# Exploring a minibinder interface on the ribonuclease VapC

The surface covered by this binder lay mostly along two helical stretches of VapC, a ribonuclease from Alphaproteobacteria. It combined an exposed tryptophan, a hydrophobic patch bordered by aspartates, and a loop bearing an arginine.

Target sequence: MTLFVDASAIVAMIAREPEAWHFSRRMDWETDRLTSAVALWEAVRAVVRVRGVDLAEARTLVADFVRDAQLRVVPIASEEADLALDAHQRFERGMHPAALNMGDCFSYACTRRHDAIILFKGQDFAQTDLKDAMLE

Starting minibinder, 76 residues: DPIEKVLRRIRAGDEGFKDRVRELLRREYPGYSDEEIEEMVDGLSENPNPLDSVAVRIFLRLIYRHFIEPAERAAR

This is the structural model for those sequences.
């Protein structure tokens, strides 16, 4: 199957959170592993906060993770924007339990565009129609 | 390659280095049991294709950053 790796999972693995081992082992089941520029942008900013490192070090940690996990960074074009806006409308904060932010909407769009399953931490995608990689 | 340097050093059978790796992993992964850490370190020697695993590549990168990268910087 194709696996989209959300920023929340990237951060969990870099920060060595309790889920990190299980996420990294789940990634070993799939050889086609994707992420997006928006997910990487979010992951870098989150690593700064979670690890207490400066931006340059966070960029290195994320770049090394992308290389070590052999992630393919998929493009974001008008098709992904349309899907992200559809997700925003369906799952906007206060209108739906999922309450996706903008970055989540683009992770949703890329996951749908590539007919993927999604690896993530937390509740953001649990209430969507995406397939949770940890349940597949 | 940084990851391959670590793997070669572990496979060279240096038990002192392996012990330092075990100590690092216990500190950095406090939720893992001693048995899980032992299986990881022993698996690096026994697995014919250890670099196929994302989990292994992530651990080898951590080991490189801690033990090898600083020494390489100091030697410059």
């Amino acid at each position: 199957m194709t696996l989209f790796v959300d920023a929340s999972a990237i951060v969990a693995m870099i920060a060595r959170e309790p889920e990190a081992w299980h996420f990294s082992r789940r990634m070993d089941w799939e050889t086609d592993r994707l992420t997006s520029a928006v997910a990487l942008w979010e992951a870098v900013r989150a690593v700064v906060r979670v690890r207490g490192v400066d931006l340059a070090e966070a960029r290195t940690l994320v770049a090394d993770f992308v290389r070590d996990a052999q992630l393919r960074v998929v493009p974001i074009a008008s098709e992904e924007a349309d899907l992200a806006l559809d997700a925003h409308q369906r799952f906007e904060r206060g209108m739906h339990p999922a309450a996706l932010n903008m970055g989540d909407c683009f992770s949703y769009a890329c996951t749908r565009r590539h007919d993927a399953i999604i690896l993530f931490k937390g509740q953001d995608f649990a209430q969507t129609d995406l397939k949770d990689a940890m349940l597949e | 390659d940084p990851i391959e340097k670590v793997l070669r050093r572990i496979r060279a059978g240096d038990e002192g280095f392996k012990d330092r790796v075990r100590e690092l992993l216990r500190r950095e992964y406090p939720g893992y049991s001693d048995e899980e850490i032992e299986e990881m370190v022993d698996g690096l020697s026994e697995n014919p294709n250890p670099l196929d695993s994302v989990a292994v590549r992530i651990f080898l990168r951590l080991i490189y950053r801690h033990f090898i990268e600083p020494a390489e910087r100091a030697a410059r």

The binder's fourth helix lay across target Met27, Phe65 and Ala69, with arginines reaching target Asp64 and Asp68. Other binder side chains gathered around target Arg16 and Trp21.

Each step edited the incumbent, meaning the best design so far, and edits always refer to binder positions. All structures and outcomes here were computed, not measured.

## Step 1: M40Y/I58R/R61N

Predicted binding after M40Y/I58R/R61N deteriorated sharply. In the starting design, binder Met40 had touched target Trp21, Ile58 had rested against target Phe65, and Arg61 had formed a salt bridge with target Asp68. The new complex could not be modelled reliably. Burying a charge beside Phe65 was a plausible cause, though the edits were not separated.

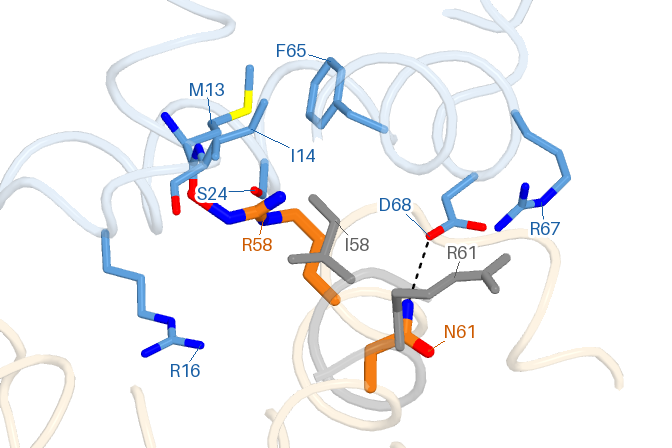
I58R/R61N is shown near target Phe65 and Asp68, with old side chains gray, new ones orange and target residues blue. Each close-up shows one of several predicted models, with close polar atoms joined by dashes; the text follows the consensus of the predictions, so the two can differ.

## Step 2: S53Y/R65N

The short version for S53Y/R65N: likely no change in predicted binding. Binder position 53 traded a hydrogen bond to target Asp28 for simple contact, while the backbone of binder Ala55 gained one. Binder Asn65 lost the arginine's hold on target Leu61 and Asp64, suggesting that the Asp64 salt bridge was dispensable. The start remained the incumbent.

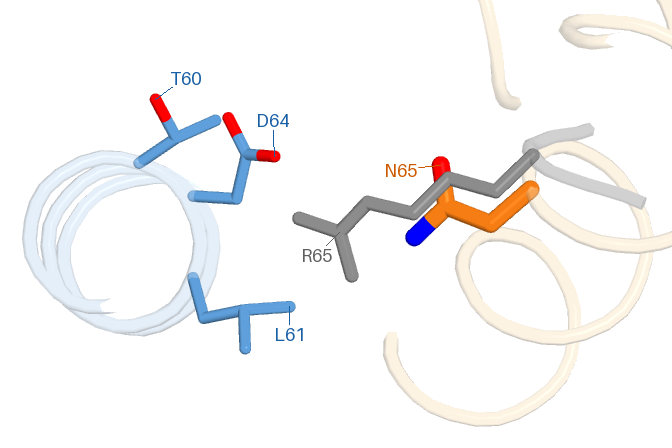
R65N is shown beside target Thr60, Leu61 and Asp64.

## Step 3: V54I/I58L

Relative to the incumbent, V54I/I58L was predicted to favor complex formation. Binder Ile54, one carbon larger than valine, kept its contacts and also reached target Arg33 and Gln70. Binder Leu58 stayed against target Phe65, and binder Ile3 met target Asp68. A snugger hydrophobic fit at either position may have helped. Both edits were carried forward.

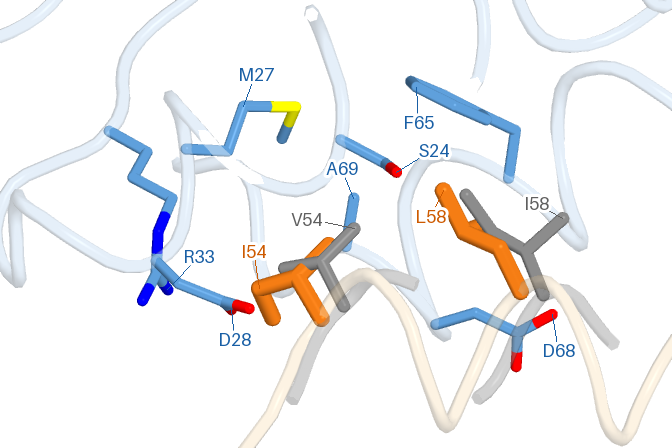
V54I/I58L is shown among target Met27, Arg33, Phe65 and Ala69.

## Step 4: I10L/E28Q

Computed affinity following I10L/E28Q turned out much lower, and the pair was dropped. Binder Gln28 replaced a salt bridge to target Arg16 with a hydrogen bond, while position 10 had no stable target contact before or after. These modest differences did not explain so large a fall; Leu10 might have disturbed the binder's own fold.

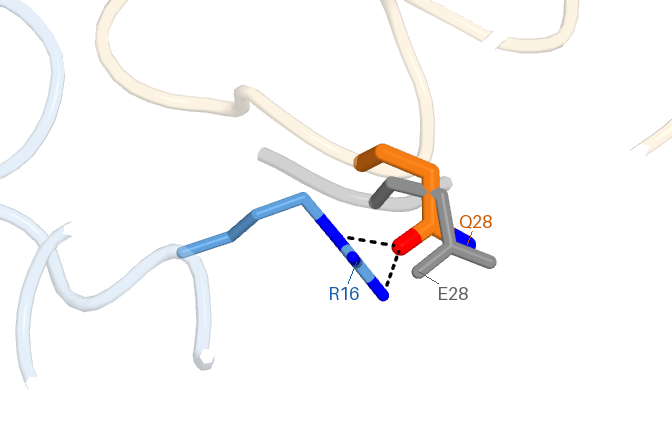
E28Q is shown next to target Arg16.

## Step 5: Y29Q/M40L/L62D

The prediction for Y29Q/M40L/L62D was that it seemed not to matter for binding. Binder Gln29 and Asp62 still touched target Arg16, and Leu40 still touched target Trp21, so the replacements may have been adequate stand-ins. Binder Glu28 lost its salt bridge to Arg16 without an evident net cost. The incumbent stayed.

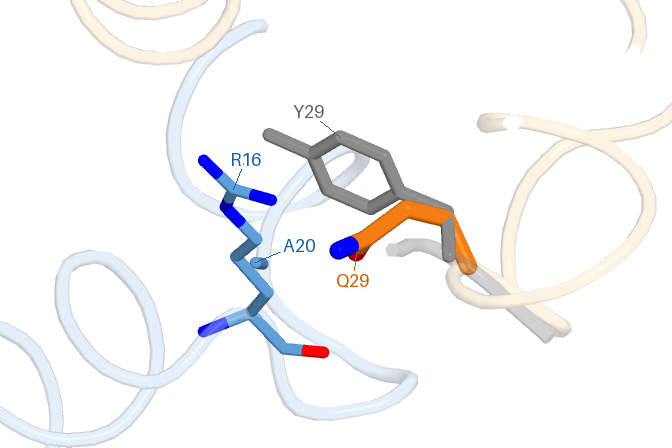
Y29Q is shown with target Arg16 and Ala20.

## Step 6: E28N/I54V/L58I

Next came E28N/I54V/L58I, and the predicted call was reduced binding. Binder Asn28 hydrogen-bonded to target Arg16 in place of the salt bridge. The other edits undid step 3, withdrawing position 54 from target Arg33 and Gln70. That reversal could have accounted for the decline without any harm from Asn28. Nothing was kept.

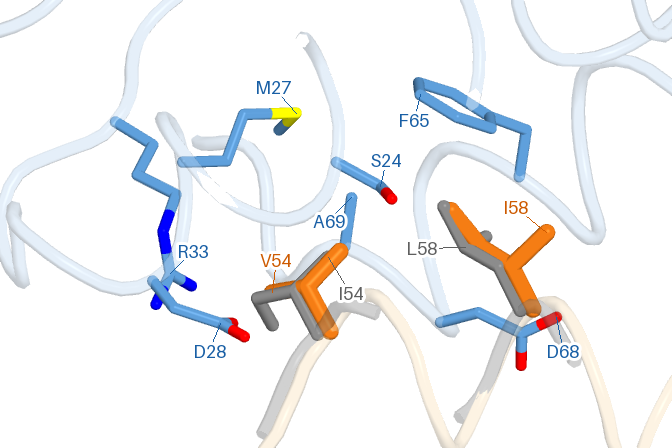
I54V/L58I is shown near target Met27, Arg33 and Phe65.

## Step 7: I54M/R57A

Modelled binding after I54M/R57A deteriorated greatly, leaving the incumbent in place. Binder Ile54 had nestled against target Met27 and Ala69, and Arg57 had hydrogen-bonded to the backbone of target Asp68. No dependable arrangement emerged for the variant. Alanine's side chain cannot donate that bond, and methionine may have fitted poorly.

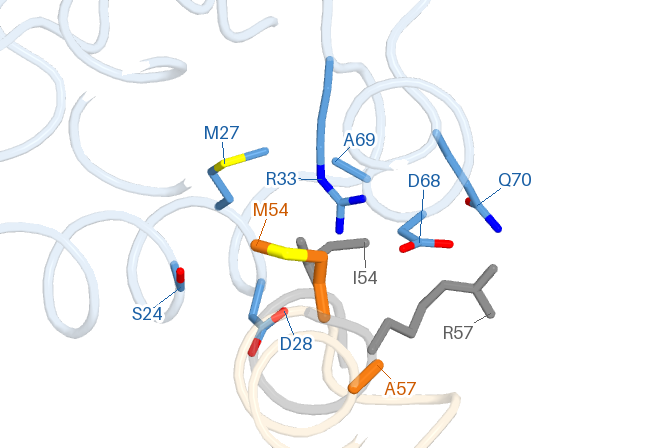
I54M/R57A is shown with target Met27, Asp68 and Ala69.

## Step 8: I54V/F59L

In short, I54V/F59L gave much better predicted binding. Binder Phe59 had made no lasting target contact in the incumbent, whereas Leu59 settled against target Trp21. Binder Val54 gave up target Gln70 but retained Met27, Arg33 and Ala69. The smaller leucine probably fitted beside the tryptophan more easily, although its effect was not isolated. The new incumbent was the start plus I58L/F59L.

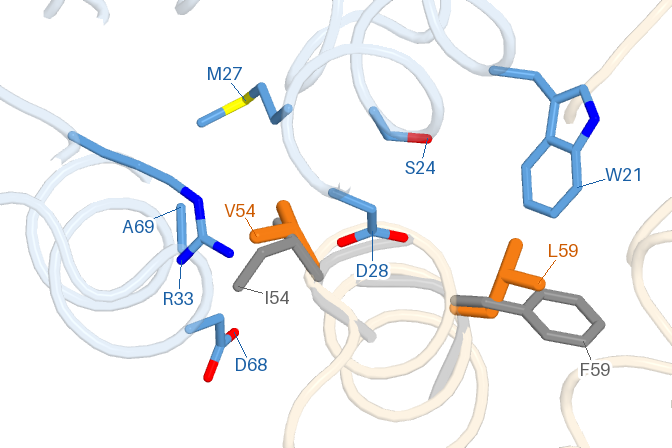
I54V/F59L is shown near target Trp21, Met27 and Ala69.

## Step 9: E28Y/S53G

Against the incumbent, E28Y/S53G was predicted to strongly disfavor complex formation, and was discarded. Binder Tyr28 still touched target Arg16 but lost the salt bridge and backbone hydrogen bond. Gly53, lacking serine's hydroxyl, only grazed target Asp28. Either loss could have mattered, as could glycine's flexibility just ahead of the fourth helix.

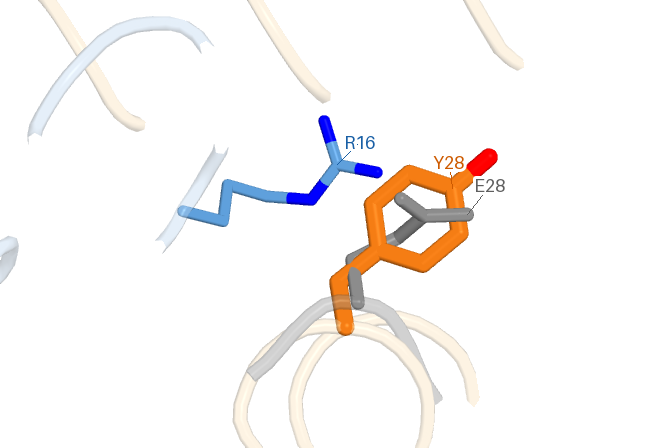
E28Y is shown beside target Arg16.

## Step 10: E36H/R57M/R61K

Expected affinity following E36H/R57M/R61K came out far lower, so the incumbent stood. Binder His36, like the glutamate, merely brushed target His22. Binder Met57 let go of target Asp68, while Lys61 kept its salt bridge there but lost target Asp64. Arginine's broad, hydrogen-bonding tip may have suited this acidic edge better than either replacement.

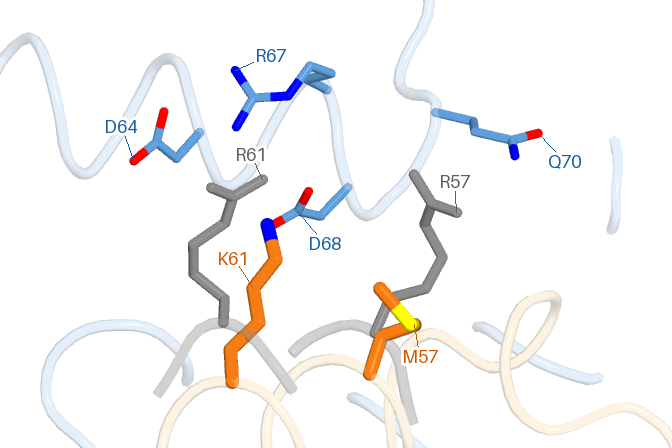
R57M/R61K is shown with target Asp64, Arg67 and Asp68.

## Step 11: V54M/R57H

The computed verdict on V54M/R57H was that it seemed to hurt binding badly. Binder Met54 left target Arg33 for Phe65 and Asp68, and His57 lost the hydrogen bond to the target backbone. Despite new contacts elsewhere, binder Ala55 and Leu59 came away from target Trp21, suggesting a displaced helix. Neither edit was retained.

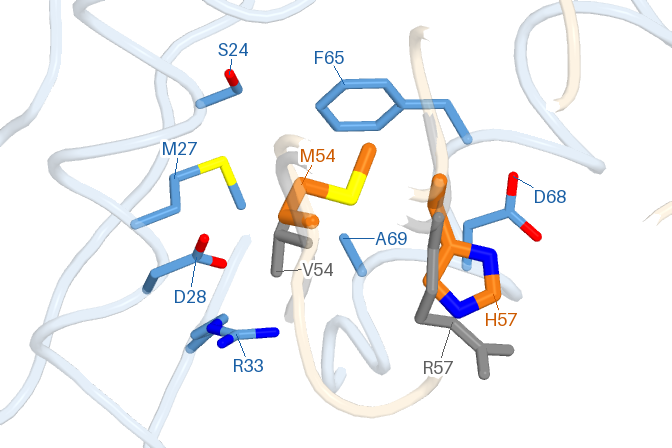
V54M/R57H is shown among target Met27, Phe65 and Asp68.

## Step 12: Y29K/L58K

For Y29K/L58K, the predicted call was greatly reduced binding. Binder Tyr29 had leaned on target Arg16, and Leu58 on target Met13 and Phe65. The variant could not be placed with confidence and was dropped. Both lysines were suspect, since one put positive charge near an arginine and the other put it in a hydrophobic patch.

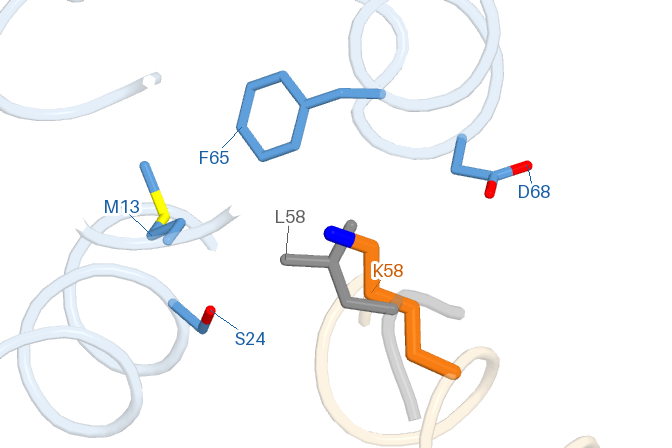
L58K is shown near target Met13 and Phe65.

## Step 13: Y32N/M40R

Predicted binding after Y32N/M40R deteriorated, and the incumbent remained. Binder Tyr32 had lain against target Pro18, Trp21 and His22, hydrogen-bonding to the backbone of Pro18 and Trp21. Asn32 held none of these, probably because it was too short. Binder Arg40 still touched Trp21, but neighboring Glu39 lost its salt bridge to target Arg25.

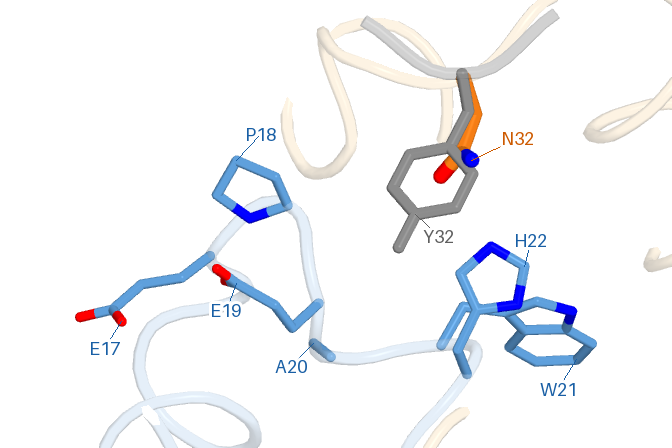
Y32N is shown with target Pro18, Trp21 and His22.

## Step 14: V6A/R9L/E36T

The short version for V6A/R9L/E36T: better expected binding. Binder Glu36 had only skimmed target His22, whereas Thr36 sat against target Trp21, to which binder Glu39 gained a hydrogen bond. Binder Arg61 also regained a salt bridge with target Asp64. Fuller enclosure of the tryptophan may have helped, though Ala6 and Leu9, both without stable target contacts, could have acted indirectly. All three edits were carried forward.

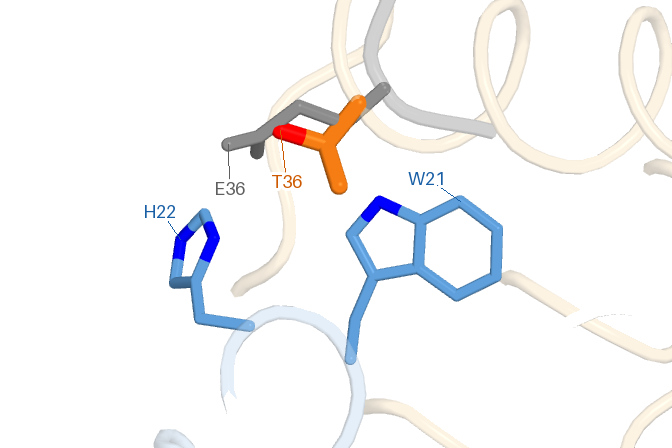
E36T is shown beside target Trp21 and His22.

## Step 15: Y32V/R61N

Compared with the incumbent, Y32V/R61N seemed to disfavor the modelled complex, and was set aside. Binder Val32 scarcely reached target Pro18 and lost tyrosine's hydrogen bonds. Binder Asn61 exchanged salt bridges with target Asp64 and Asp68 for a hydrogen bond to Asp68. Shorter reach at either position could have explained the decline.

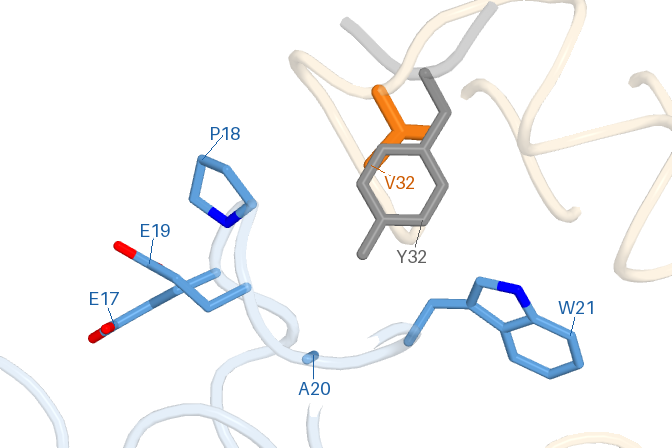
Y32V is shown near target Pro18 and Trp21.

## Step 16: A55N/L62D

Computed affinity following A55N/L62D turned out lower. Binder Asn55 added a hydrogen bond to target Ser24, and Asp62 a salt bridge to target Arg16. However, hydrogen bonds from binder Glu28 to target Arg16 and from binder Glu39 to target Trp21 disappeared. The new polar contacts may have come at the expense of existing ones. The incumbent held.

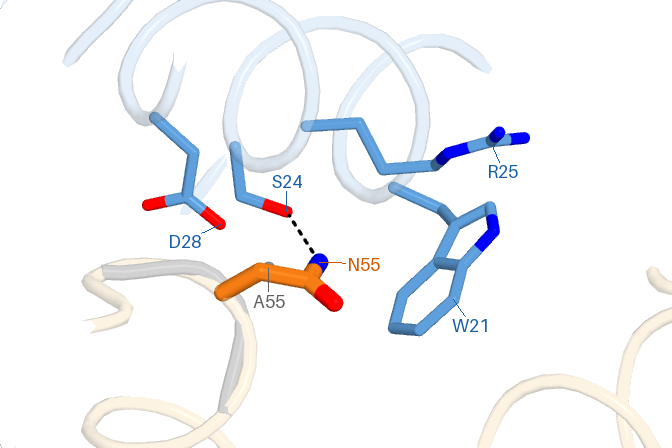
A55N is shown among target Trp21, Ser24, Arg25 and Asp28.

## Step 17: Y29K/L59F

Y29K/L59F was predicted to hurt binding severely, and was not kept. Binder Lys29 hydrogen-bonded to the backbone of target Ala15 and Arg16, but binder Glu28 lost part of its grip on that arginine. Binder Phe59 gave up leucine's contact with target Trp21. This agreed with step 8, although the lysine could have shared the blame.

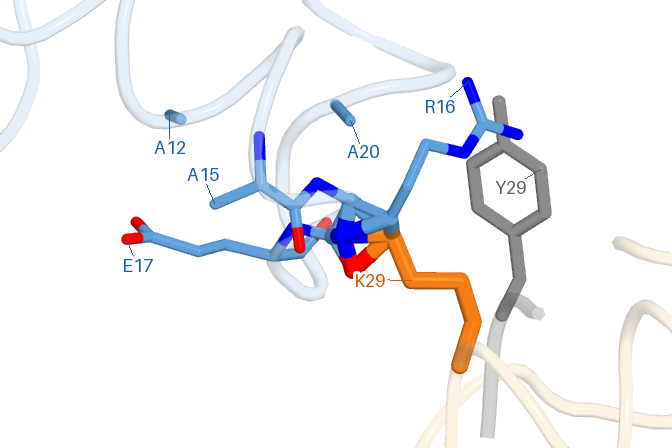
Y29K is shown with target Ala15 and Arg16.

## Step 18: E28N/R65K

The predicted call on E28N/R65K was essentially no effect on binding. Binder Asn28 kept its backbone hydrogen bond to target Arg16 and replaced the salt bridge with a hydrogen bond. Binder Lys65 made only glancing contact with target Leu61 and Asp64. Neither original salt bridge appeared essential, and the incumbent stayed.

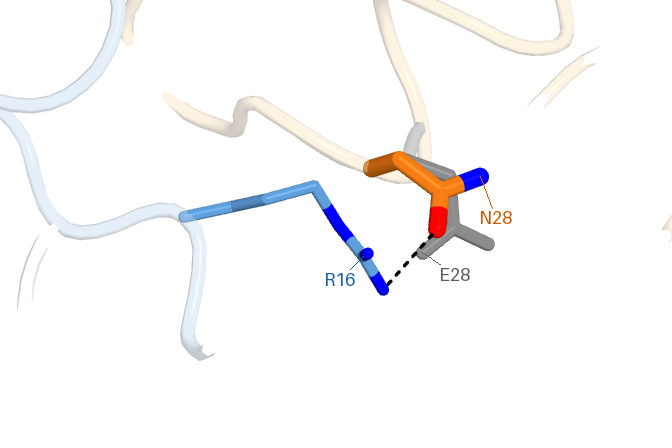
E28N is shown next to target Arg16.

## Step 19: D52E/V54E/L59A

Modelled binding after D52E/V54E/L59A deteriorated steeply, and the edits were dropped. Binder Asp52 had hardly met the target, but Val54 had covered target Met27 and Ala69, and Leu59 had touched target Trp21. With no trustworthy structure for the variant, a buried charge at 54 and a gap at 59 were only plausible explanations.

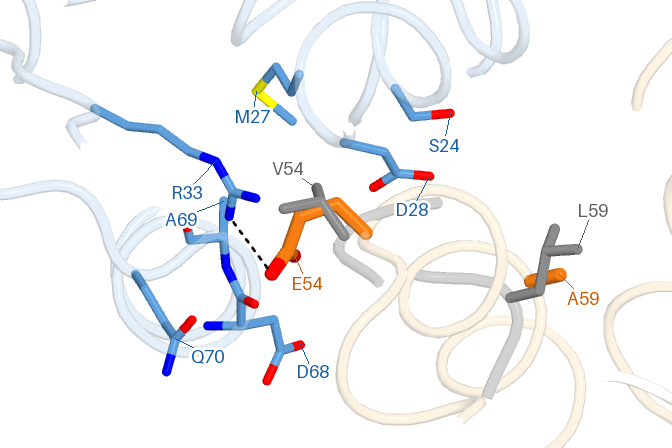
V54E/L59A is shown near target Met27, Asp28 and Ala69.

## The best design

The incumbent from step 14 finished on top, with far better predicted binding than the start. Its net edits were V6A/R9L/E36T/I58L/F59L.

Final sequence: DPIEKALRLIRAGDEGFKDRVRELLRREYPGYSDETIEEMVDGLSENPNPLDSVAVRLLLRLIYRHFIEPAERAAR

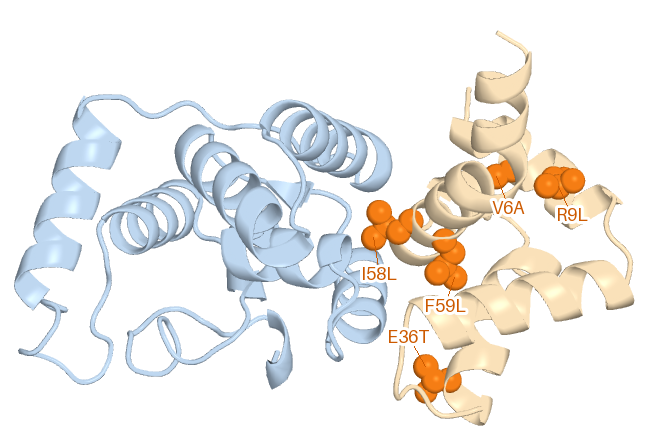
The final complex is shown with the target pale blue, the binder pale orange and the side chains that differ from the start as orange spheres.

## What this target wants from a binder

The predictions favored moderately sized aliphatic side chains on the binder's fourth helix: valine or isoleucine at 54 against target Met27 and Ala69, leucine at 58 against target Phe65, and leucine at 59 against target Trp21. In the best design, binder Tyr32, Thr36, Glu39, Met40 and Ala55 also surrounded that tryptophan.

Around this core, they favored long polar side chains: binder Tyr32 reaching the target backbone, and Arg57 and Arg61 along the target's acidic edge at Asp64 and Asp68. Binder position 65 was more forgiving, and target Arg16 accepted glutamate or asparagine at binder position 28.

Because edits always came in groups, the warnings are inferences. The predictions argued against charge at binder positions 54 and 58, methionine at 54, phenylalanine or alanine at 59, lysine at 29, and replacing Tyr32, Arg57 or Arg61. They also suggested weighing any new polar contact against the contacts lost around it.